# Designing a minibinder against a plasmid stabilization system protein

The target is a plasmid stabilization system protein from the Patescibacteria group.

Target sequence: MVLSYEVRLTSKCQKNIKKLSRVDLERCLAKIKVLESFSPKTTNVKKLQGIDSKVYRLRIGNIRVIFEVDSTTKIVWILEMGYRGGVYDDL

Starting binder sequence: MTEEEAAEKAKEEARKRGVKNPDPELIAEPPQGWLFLFIDPDEERGRDRESLFLIDRNGNLLGYDQD

Modelled complex:
């Protein structure tokens, strides 16, 4: 595995993840470690549509992860991890 | 520009793209600006529709993503 990036959570993100269940948080932390080898070919991520936004969305089950890639400092900043909107199967 | 001004820009861009909820949530502040989330209930799809808008510090739409 080639590691090109350090993954860091912003201070705001660290506070916001307290809203996640322990199980979901552990799953997300494990999955975001894959971003240490982030490349343009990384699967399951989507760059926000627009000119050079450098902001990406990753989905982990019902959790939305927003991150920014800083290719100069080689840091992936996790900006937000939160539960996605509800599913209305019974409506 | 201010967060409030950026929110107004996000509302404008959201309306153009069919977002019905008038109230964004600021979910992140990357260095480029402000990232806003809109959530619309969508009973026909059976789930919320999420829309994201990144407004730069000049008030321009730098990026967006919609479910």
């Amino acid at each position: 595995m080639v590691l090109s990036y350090e993954v860091r959570l912003t201070s705001k993100c660290q506070k916001n993840i307290k809203k996640l269940s322990r199980v979901d948080l552990e799953r997300c932390l494990a999955k975001i470690k894959v971003l240490e080898s982030f490349s343009p070919k990384t699967t399951n991520v989507k760059k926000l549509q627009g000119i050079d936004s450098k902001v990406y969305r990753l989905r982990i089950g019902n959790i939305r992860v927003i991150f920014e890639v800083d290719s100069t400092t080689k840091i992936v900043w996790i900006l937000e991890m939160g539960y996605r909107g509800g599913v209305y199967d019974d409506l | 520009m201010t967060e409030e001004e950026a929110a107004e820009k996000a509302k404008e861009e959201a309306r153009k793209r069919g977002v019905k909820n008038p109230d964004p949530e600021l979910i992140a502040e990357p260095p480029q600006g402000w990232l806003f989330l809109f959530i619309d209930p969508d009973e026909e799809r059976g789930r919320d529709r999420e829309s994201l808008f990144l407004i730069d510090r000049n008030g321009n739409l730098l990026g967006y993503d919609q479910d």

Every structure and outcome here is a model's prediction, plausible but untested by experiment.

Design 1. The starting binder, our first working design, takes Q to W at position 32 and D to K at position 48. Its Q32 hydrogen-bonds to the target's S53 backbone and E68, while its D48 meets target G85, G86 and Y88. The pair is predicted to be affinity-neutral and is not kept. The tryptophan holds on to target E68 and rests against V55, and the lysine trades hydrogen bonds for a salt bridge to target D89. Gains and losses may cancel.

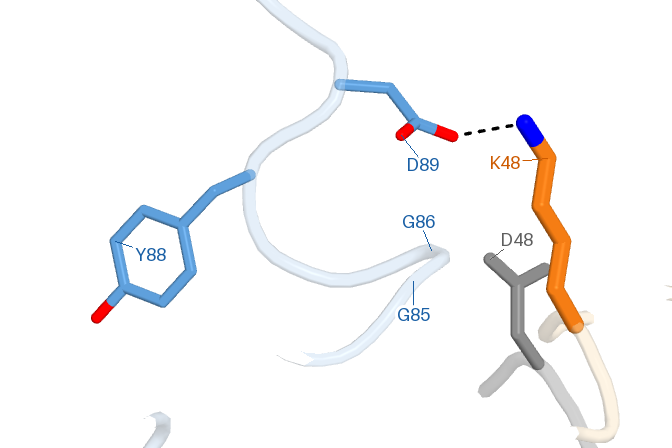
D to K at position 48 near target G85, G86, Y88 and D89, with the old side chain gray, the new one orange and target residues blue. Each close-up shows one of several predicted models, with close polar atoms joined by dashes; the discussion ignores those that don't recur across predictions.

Design 2. The substitutions are E to K at position 50, L to Y at 54 and D to P at 65. Binder E50 forms a salt bridge with target R64, binder L54 touches target V55, and binder D65 pairs with target K46 and R57. This variant is predicted to bind far worse. It cannot be placed reliably on the target, so its contacts are unknown. A positive charge facing arginine and a proline within a strand are both plausible causes.

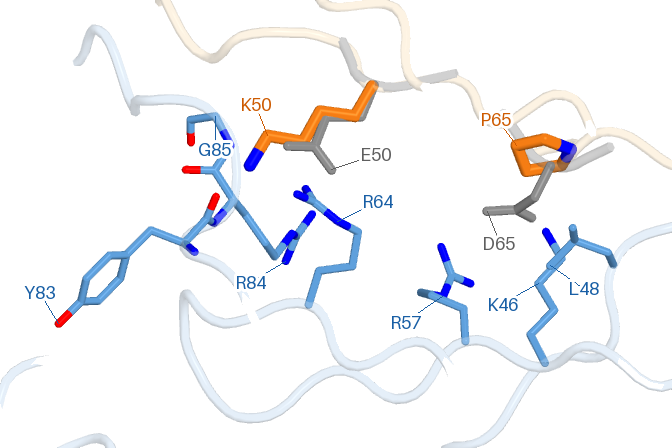
E to K at position 50 and D to P at 65, overlaid on the earlier pose near target K46, R57, R64 and R84.

Design 3. Next come Q to R at position 32, which reaches target S53 and E68, and Y to W at position 64, which hydrogen-bonds to target Q49. The computed binding call is no change, and the working design stands. The arginine forms a salt bridge with target E68, and the tryptophan preserves the backbone-to-backbone bond with target Q49. Such a bond needs no particular side chain, which may explain the tolerance at 64.

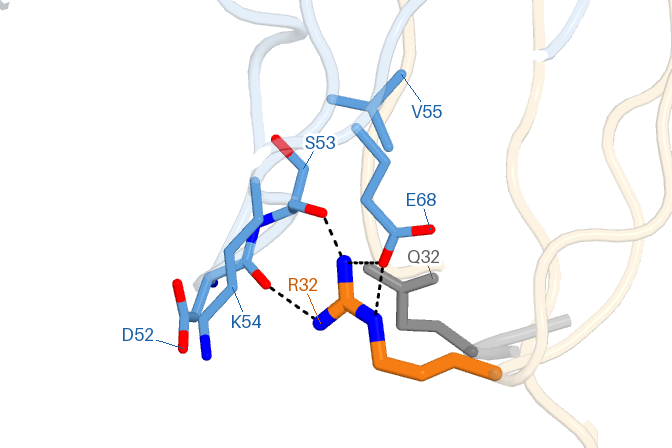
Q to R at position 32, with target D52, S53, K54, V55 and E68.

Design 4. The lone substitution is L to V at position 26, a site in the binder's first strand with no lasting target contact. Introduce it and what you get is a predicted decline in binding. Valine makes no lasting contact either, but the binder shifts, and its A28 replaces its I27 against target E80. The effect seems indirect, perhaps arising from how the strand sits within the binder.

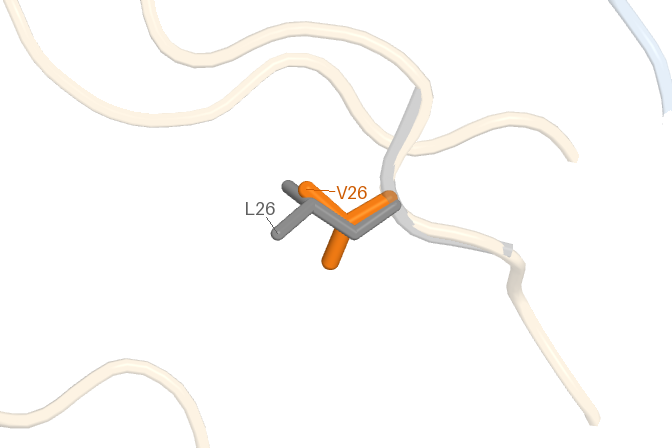
L to V at position 26, with the old binder overlaid on the new pose and no target residue close enough to draw.

Design 5. This design combines E to R at position 29, D to W at 42 and D to Y at 65. The first two sites only graze target K12 and Y88, respectively, while binder D65 sits against target L48 and pairs with K46 and R57. With these substitutions present, the binder's hold is expected to loosen. Positions 29 and 42 make no steady contact, and the tyrosine lies against target K46, L48 and R57, hydrogen-bonding to the last. Its ring may be too bulky here, though the other substitutions could contribute.

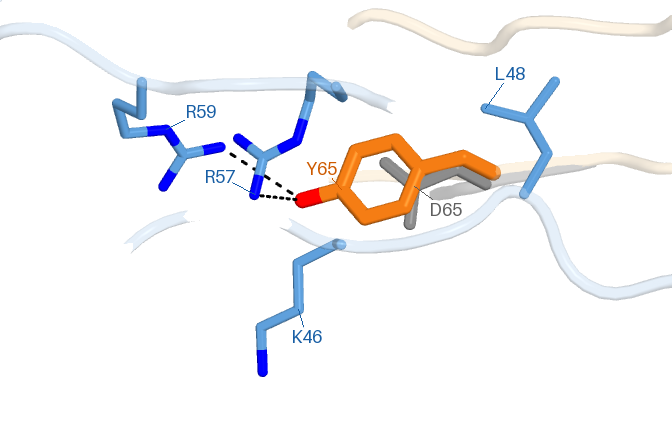
D to Y at position 65, with target K46, L48, R57 and R59.

Design 6. Here D to F at position 65 comes alone, replacing the fourth-strand aspartate that pairs with target K46 and R57. The prediction classes it as affinity-reducing. Phenylalanine touches those residues without forming salt bridges, and binder D48 loses a hydrogen bond to the target's G86 backbone. A large aromatic ring probably suits this charged patch poorly.

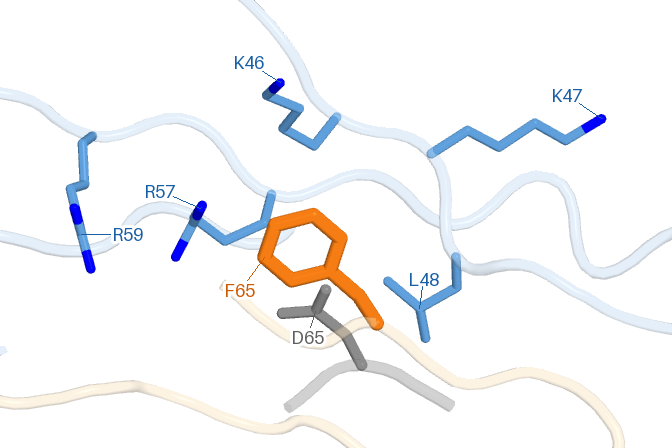
D to F at position 65, with target K46, K47, L48, R57 and R59.

Design 7. Three acidic residues change: D to H at position 48, E to Q at 50 and D to E at 65. The originals engage the target's G85, G86 and Y88, its R64, and its K46 and R57, respectively. The variant is expected to bind worse. Histidine only brushes target G85, glutamine reduces the salt bridge with target R64 to a hydrogen bond, and glutamate keeps target R57 but loses K46. The missing charge at 50 is a reasonable suspect, although it is not isolated.

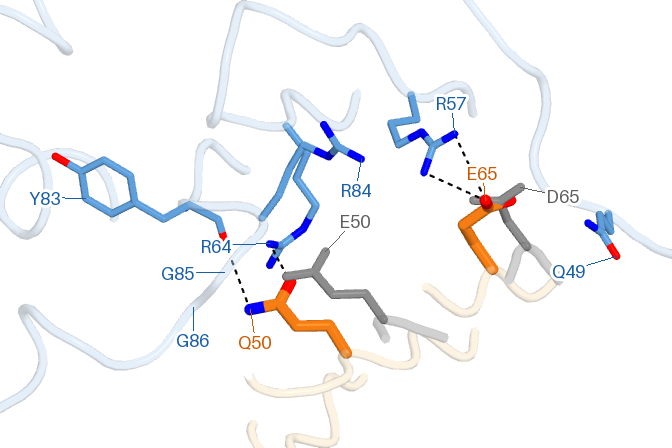
E to Q at position 50 and D to E at 65, with target residues including R57, R64 and R84.

Design 8. The substitution is P to S at position 31, where the binder's loop proline hardly reaches target E68. The computed binding call is a gain, and this becomes the working design. Serine hydrogen-bonds to target E68 through both backbone and side chain. Binder Q32 leaves that glutamate for the target's D52 backbone, and binder P30 settles against target V55. Proline has neither a backbone NH nor a hydroxyl, so offering these donors to a carboxylate likely explains the gain.

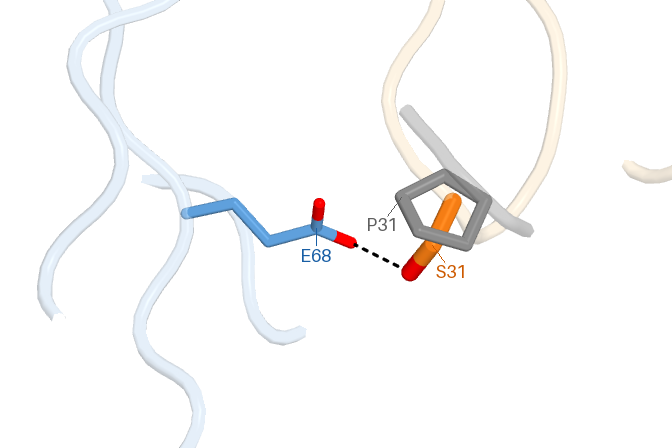
P to S at position 31, with target E68.

Design 9. The new working design takes A to V at position 28, S to T at 31 and R to K at 47. The alanine touches target L79, the serine bonds to target E68, and the arginine lies near the like-charged target R84. Make these changes and predicted binding declines. Valine adds contact with target E80, threonine keeps the serine's bonds, and lysine avoids target R84. These contacts do not explain the loss.

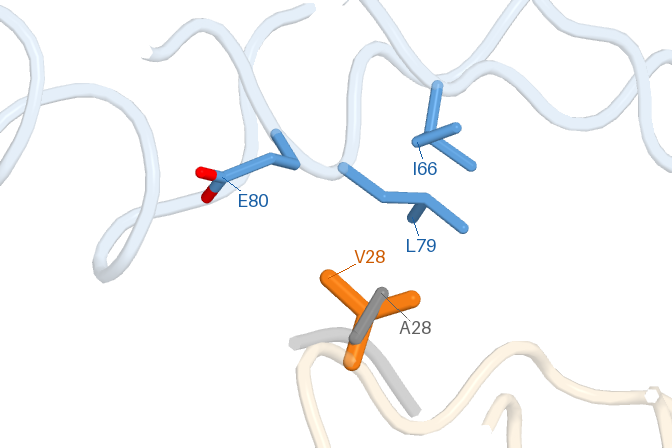
A to V at position 28, with target I66, L79 and E80.

Design 10. E to D at position 50 shortens the third-strand side chain that meets target R64, R84 and the G85 backbone. With aspartate present, the binder's grip is expected to stay about the same, and the working design keeps glutamate. Contact with target R84 goes, but the salt bridge to R64 and the hydrogen bond to G85 survive. Charge appears to matter more here than length.

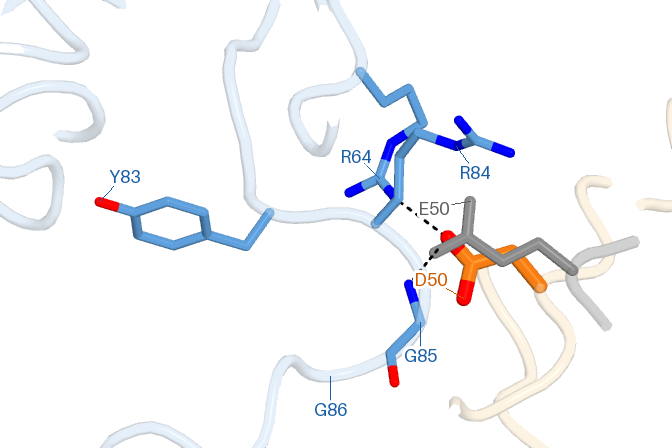
E to D at position 50, with target R64, Y83, R84, G85 and G86.

Design 11. Two side chains shrink, with P to A at position 30 and L to V at 54. Both originals rest on target V55, and the proline also covers target L79. The pair is predicted to be strongly affinity-reducing. Alanine scarcely reaches that surface, valine meets target I51 instead, and the binder shifts, breaking the bonds from its Q32 to the target's D52 and K54 backbone. Covering this hydrophobic patch may help hold the binder in place.

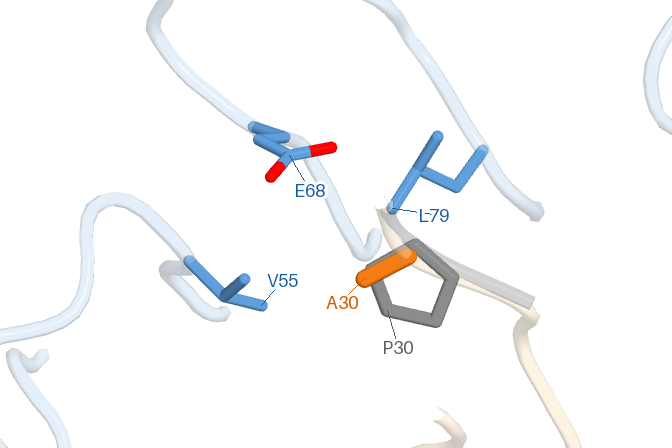
P to A at position 30, with target V55, E68 and L79.

Design 12. This design pairs D to Y at position 48, currently against target G85, with G to A at 63, which only skims the target loop around L48. The variant is predicted to bind better, and both substitutions join the working design. Tyrosine lies against target G85 and Y88, and backbone bonds link binder positions 48 and 46 to target G86 and Y88. Alanine brings a methyl group to target L48. Closer packing at either site could be responsible.

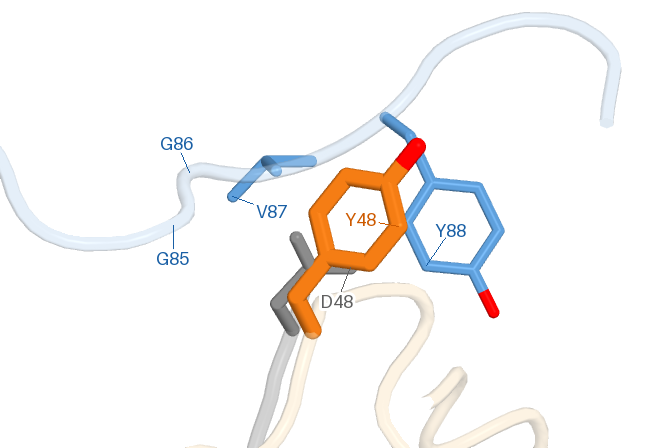
D to Y at position 48, with target G85, G86, V87 and Y88.

Design 13. The substitutions are D to N at position 23, P to F at 41 and Y to K at 64. The aspartate has no stable target contact, the proline touches target Y88, and the tyrosine leans on and bonds to target Q49. The modelled binding call is a gain, so all three are carried forward. Lysine keeps the hydrogen bonds to target Q49, but the other new residues make no steady contact, and binder G46 and Y48 lose their backbone bonds to the target. The contacts leave this improvement unexplained.

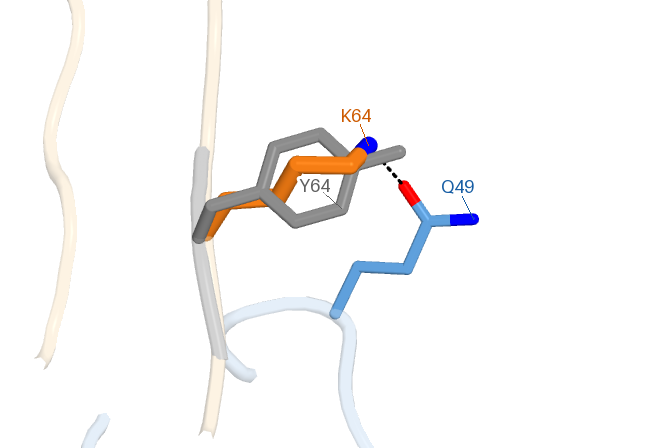
Y to K at position 64, with target Q49.

Design 14. D to A at position 65 removes the carboxylate that pairs with target K46 and R57. Introduce it and you get no real shift in predicted binding, so the working design keeps aspartate. Alanine still touches target L48, and binder L54 gains contact with target V55. The salt bridges look dispensable, which suggests that the aromatic rings tried here suffered more from bulk than from lost charge.

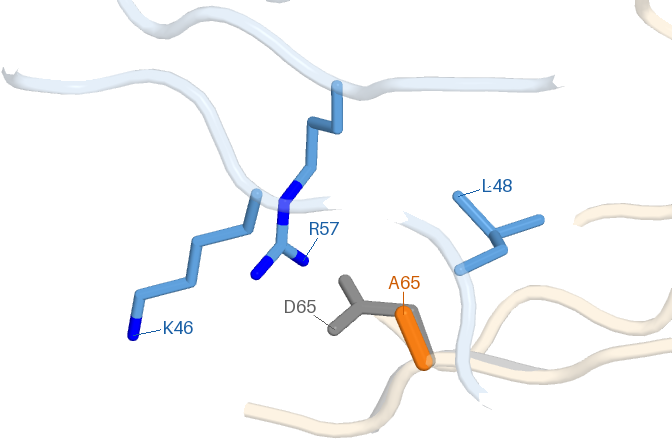
D to A at position 65, with target K46, L48 and R57.

Design 15. Next are I to H at position 27, Y to R at 48 and A to R at 63. The isoleucine rests on target E80, the tyrosine now just brushes target G85, and the alanine touches target L48. With all three present, the binder's hold is expected to loosen greatly. Histidine makes only glancing contact, binder R48 approaches target R84, and binder R63 lies against target L48 and Q49 in a shifted pose. Lost packing, charge repulsion and crowding may each play a part.

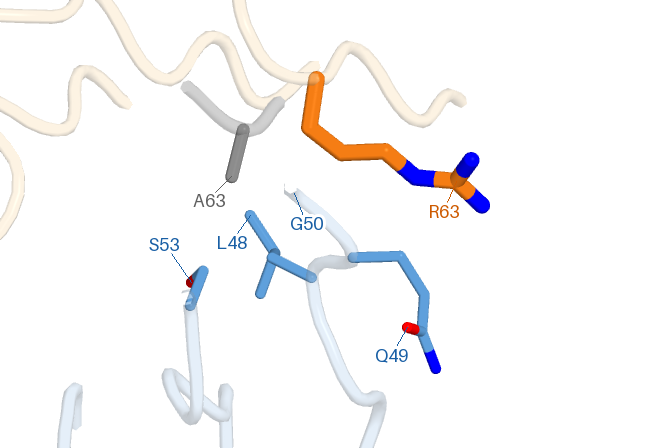
A to R at position 63, with target L48, Q49, G50 and S53.

Design 16. This design makes E to G at position 29, L to F at 35 and E to K at 50. In the working design, the glutamates form salt bridges with target K12 and R64, respectively, and the leucine contacts target I66. The computed classification is strongly affinity-reducing. No dependable bound arrangement emerges. Design 2 shares both this result and the lysine at 50, hinting at repulsion from target R64, though neither tests that substitution alone.

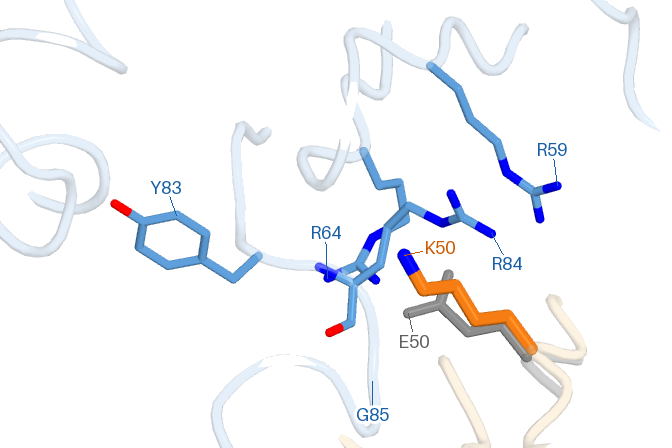
E to K at position 50, overlaid on the earlier pose near target R59, R64, Y83, R84 and G85.

Design 17. The substitutions are I to A at position 27, P to L at 30 and L to E at 62. The isoleucine touches target E80, the proline covers target V55 and L79, and the leucine skims target Q49 to I51. The variant is predicted to bind far worse. The new leucine covers the proline's patch, the alanine's backbone bonds to target K12, and the glutamate meets target I51. However, the binder moves and its S31 loses target E68, possibly because the loop needs proline's rigidity at 30.

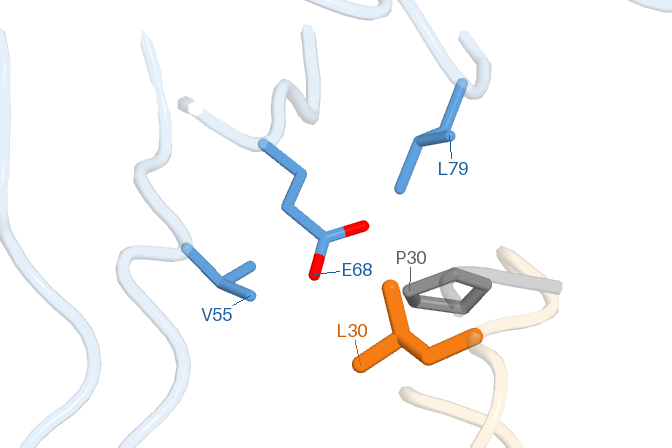
P to L at position 30, with target V55, E68 and L79.

Design 18. P to K at position 30 changes only the loop residue covering target V55 and L79. The predicted binding call is a loss. Lysine leaves that patch to form a salt bridge with target E68, while binder S31 and Q32 lose their bonds to target E68 and D52, respectively. The new salt bridge apparently cannot repay the disruption. Along with the alanine and leucine variants, this suggests that proline both shapes the loop and supplies packing.

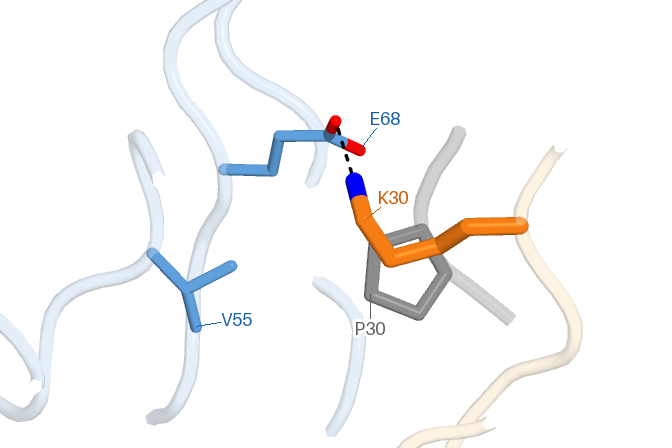
P to K at position 30 near target V55 and E68, with the old binder overlaid on the new pose.

Design 19. Two strand leucines change, with L to M at position 35 and L to E at 54. The first sits against target I66, and the second lightly touches target S53 and V55. Introduce both and what you get is a steep decline in predicted binding. The binder's placement is too uncertain to read contacts from. Burying a charge near target V55 may be costly, though the more flexible methionine could also matter.

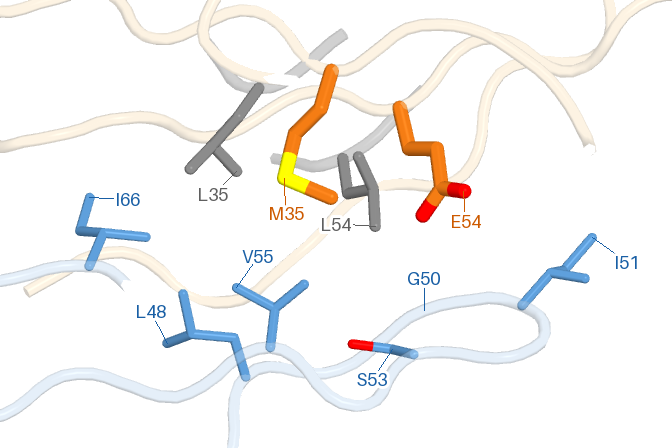
L to M at position 35 and L to E at 54, with target residues including L48, I51, V55 and I66.

The best design overall is design 13, which is predicted to bind far better than the start. It carries D to N at position 23, P to S at 31, P to F at 41, D to Y at 48, G to A at 63 and Y to K at 64.

Final binder sequence: MTEEEAAEKAKEEARKRGVKNPNPELIAEPSQGWLFLFIDFDEERGRYRESLFLIDRNGNLLAKDQD

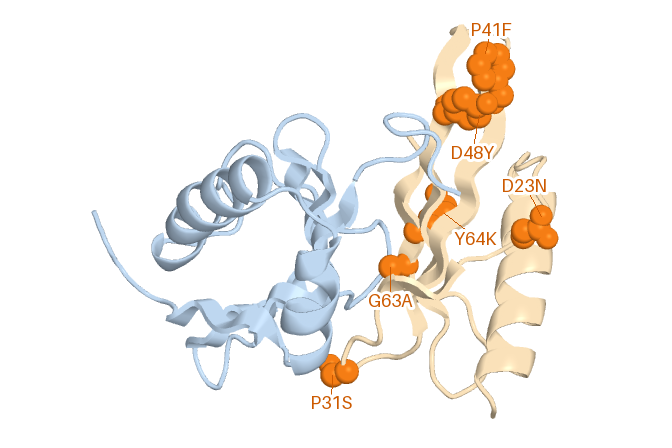
The final complex, with the target pale blue, the binder pale orange and side chains that differ from the start as orange spheres.

For this target, the predictions favor a binder loop with proline at 30 over target V55 and L79, serine at 31 donating hydrogen bonds to target E68, and a donor such as glutamine at 32 reaching the target's backbone. The serine is the only gain traced to a single substitution. Nonpolar residues at binder positions 27, 28 and 35 meet target E80, L79 and I66, and leucine seems worth keeping at 54, although these sites were only changed in combinations.

The predictions also favor an acid, either glutamate or aspartate, at binder position 50 facing target R64. Acids at 29 and 67 complement target K12 and target R57 and R59. Small side chains suit binder positions 63 and 65 beside target L48, while position 64 accepts varied side chains as its backbone pairs with target Q49. The changes to avoid are replacing binder P30, swapping binder L26 for valine and putting an aromatic ring at 65. On the weaker evidence of combined substitutions, lysine at 50, glutamate at 54 and arginine at 63 also look unfavorable.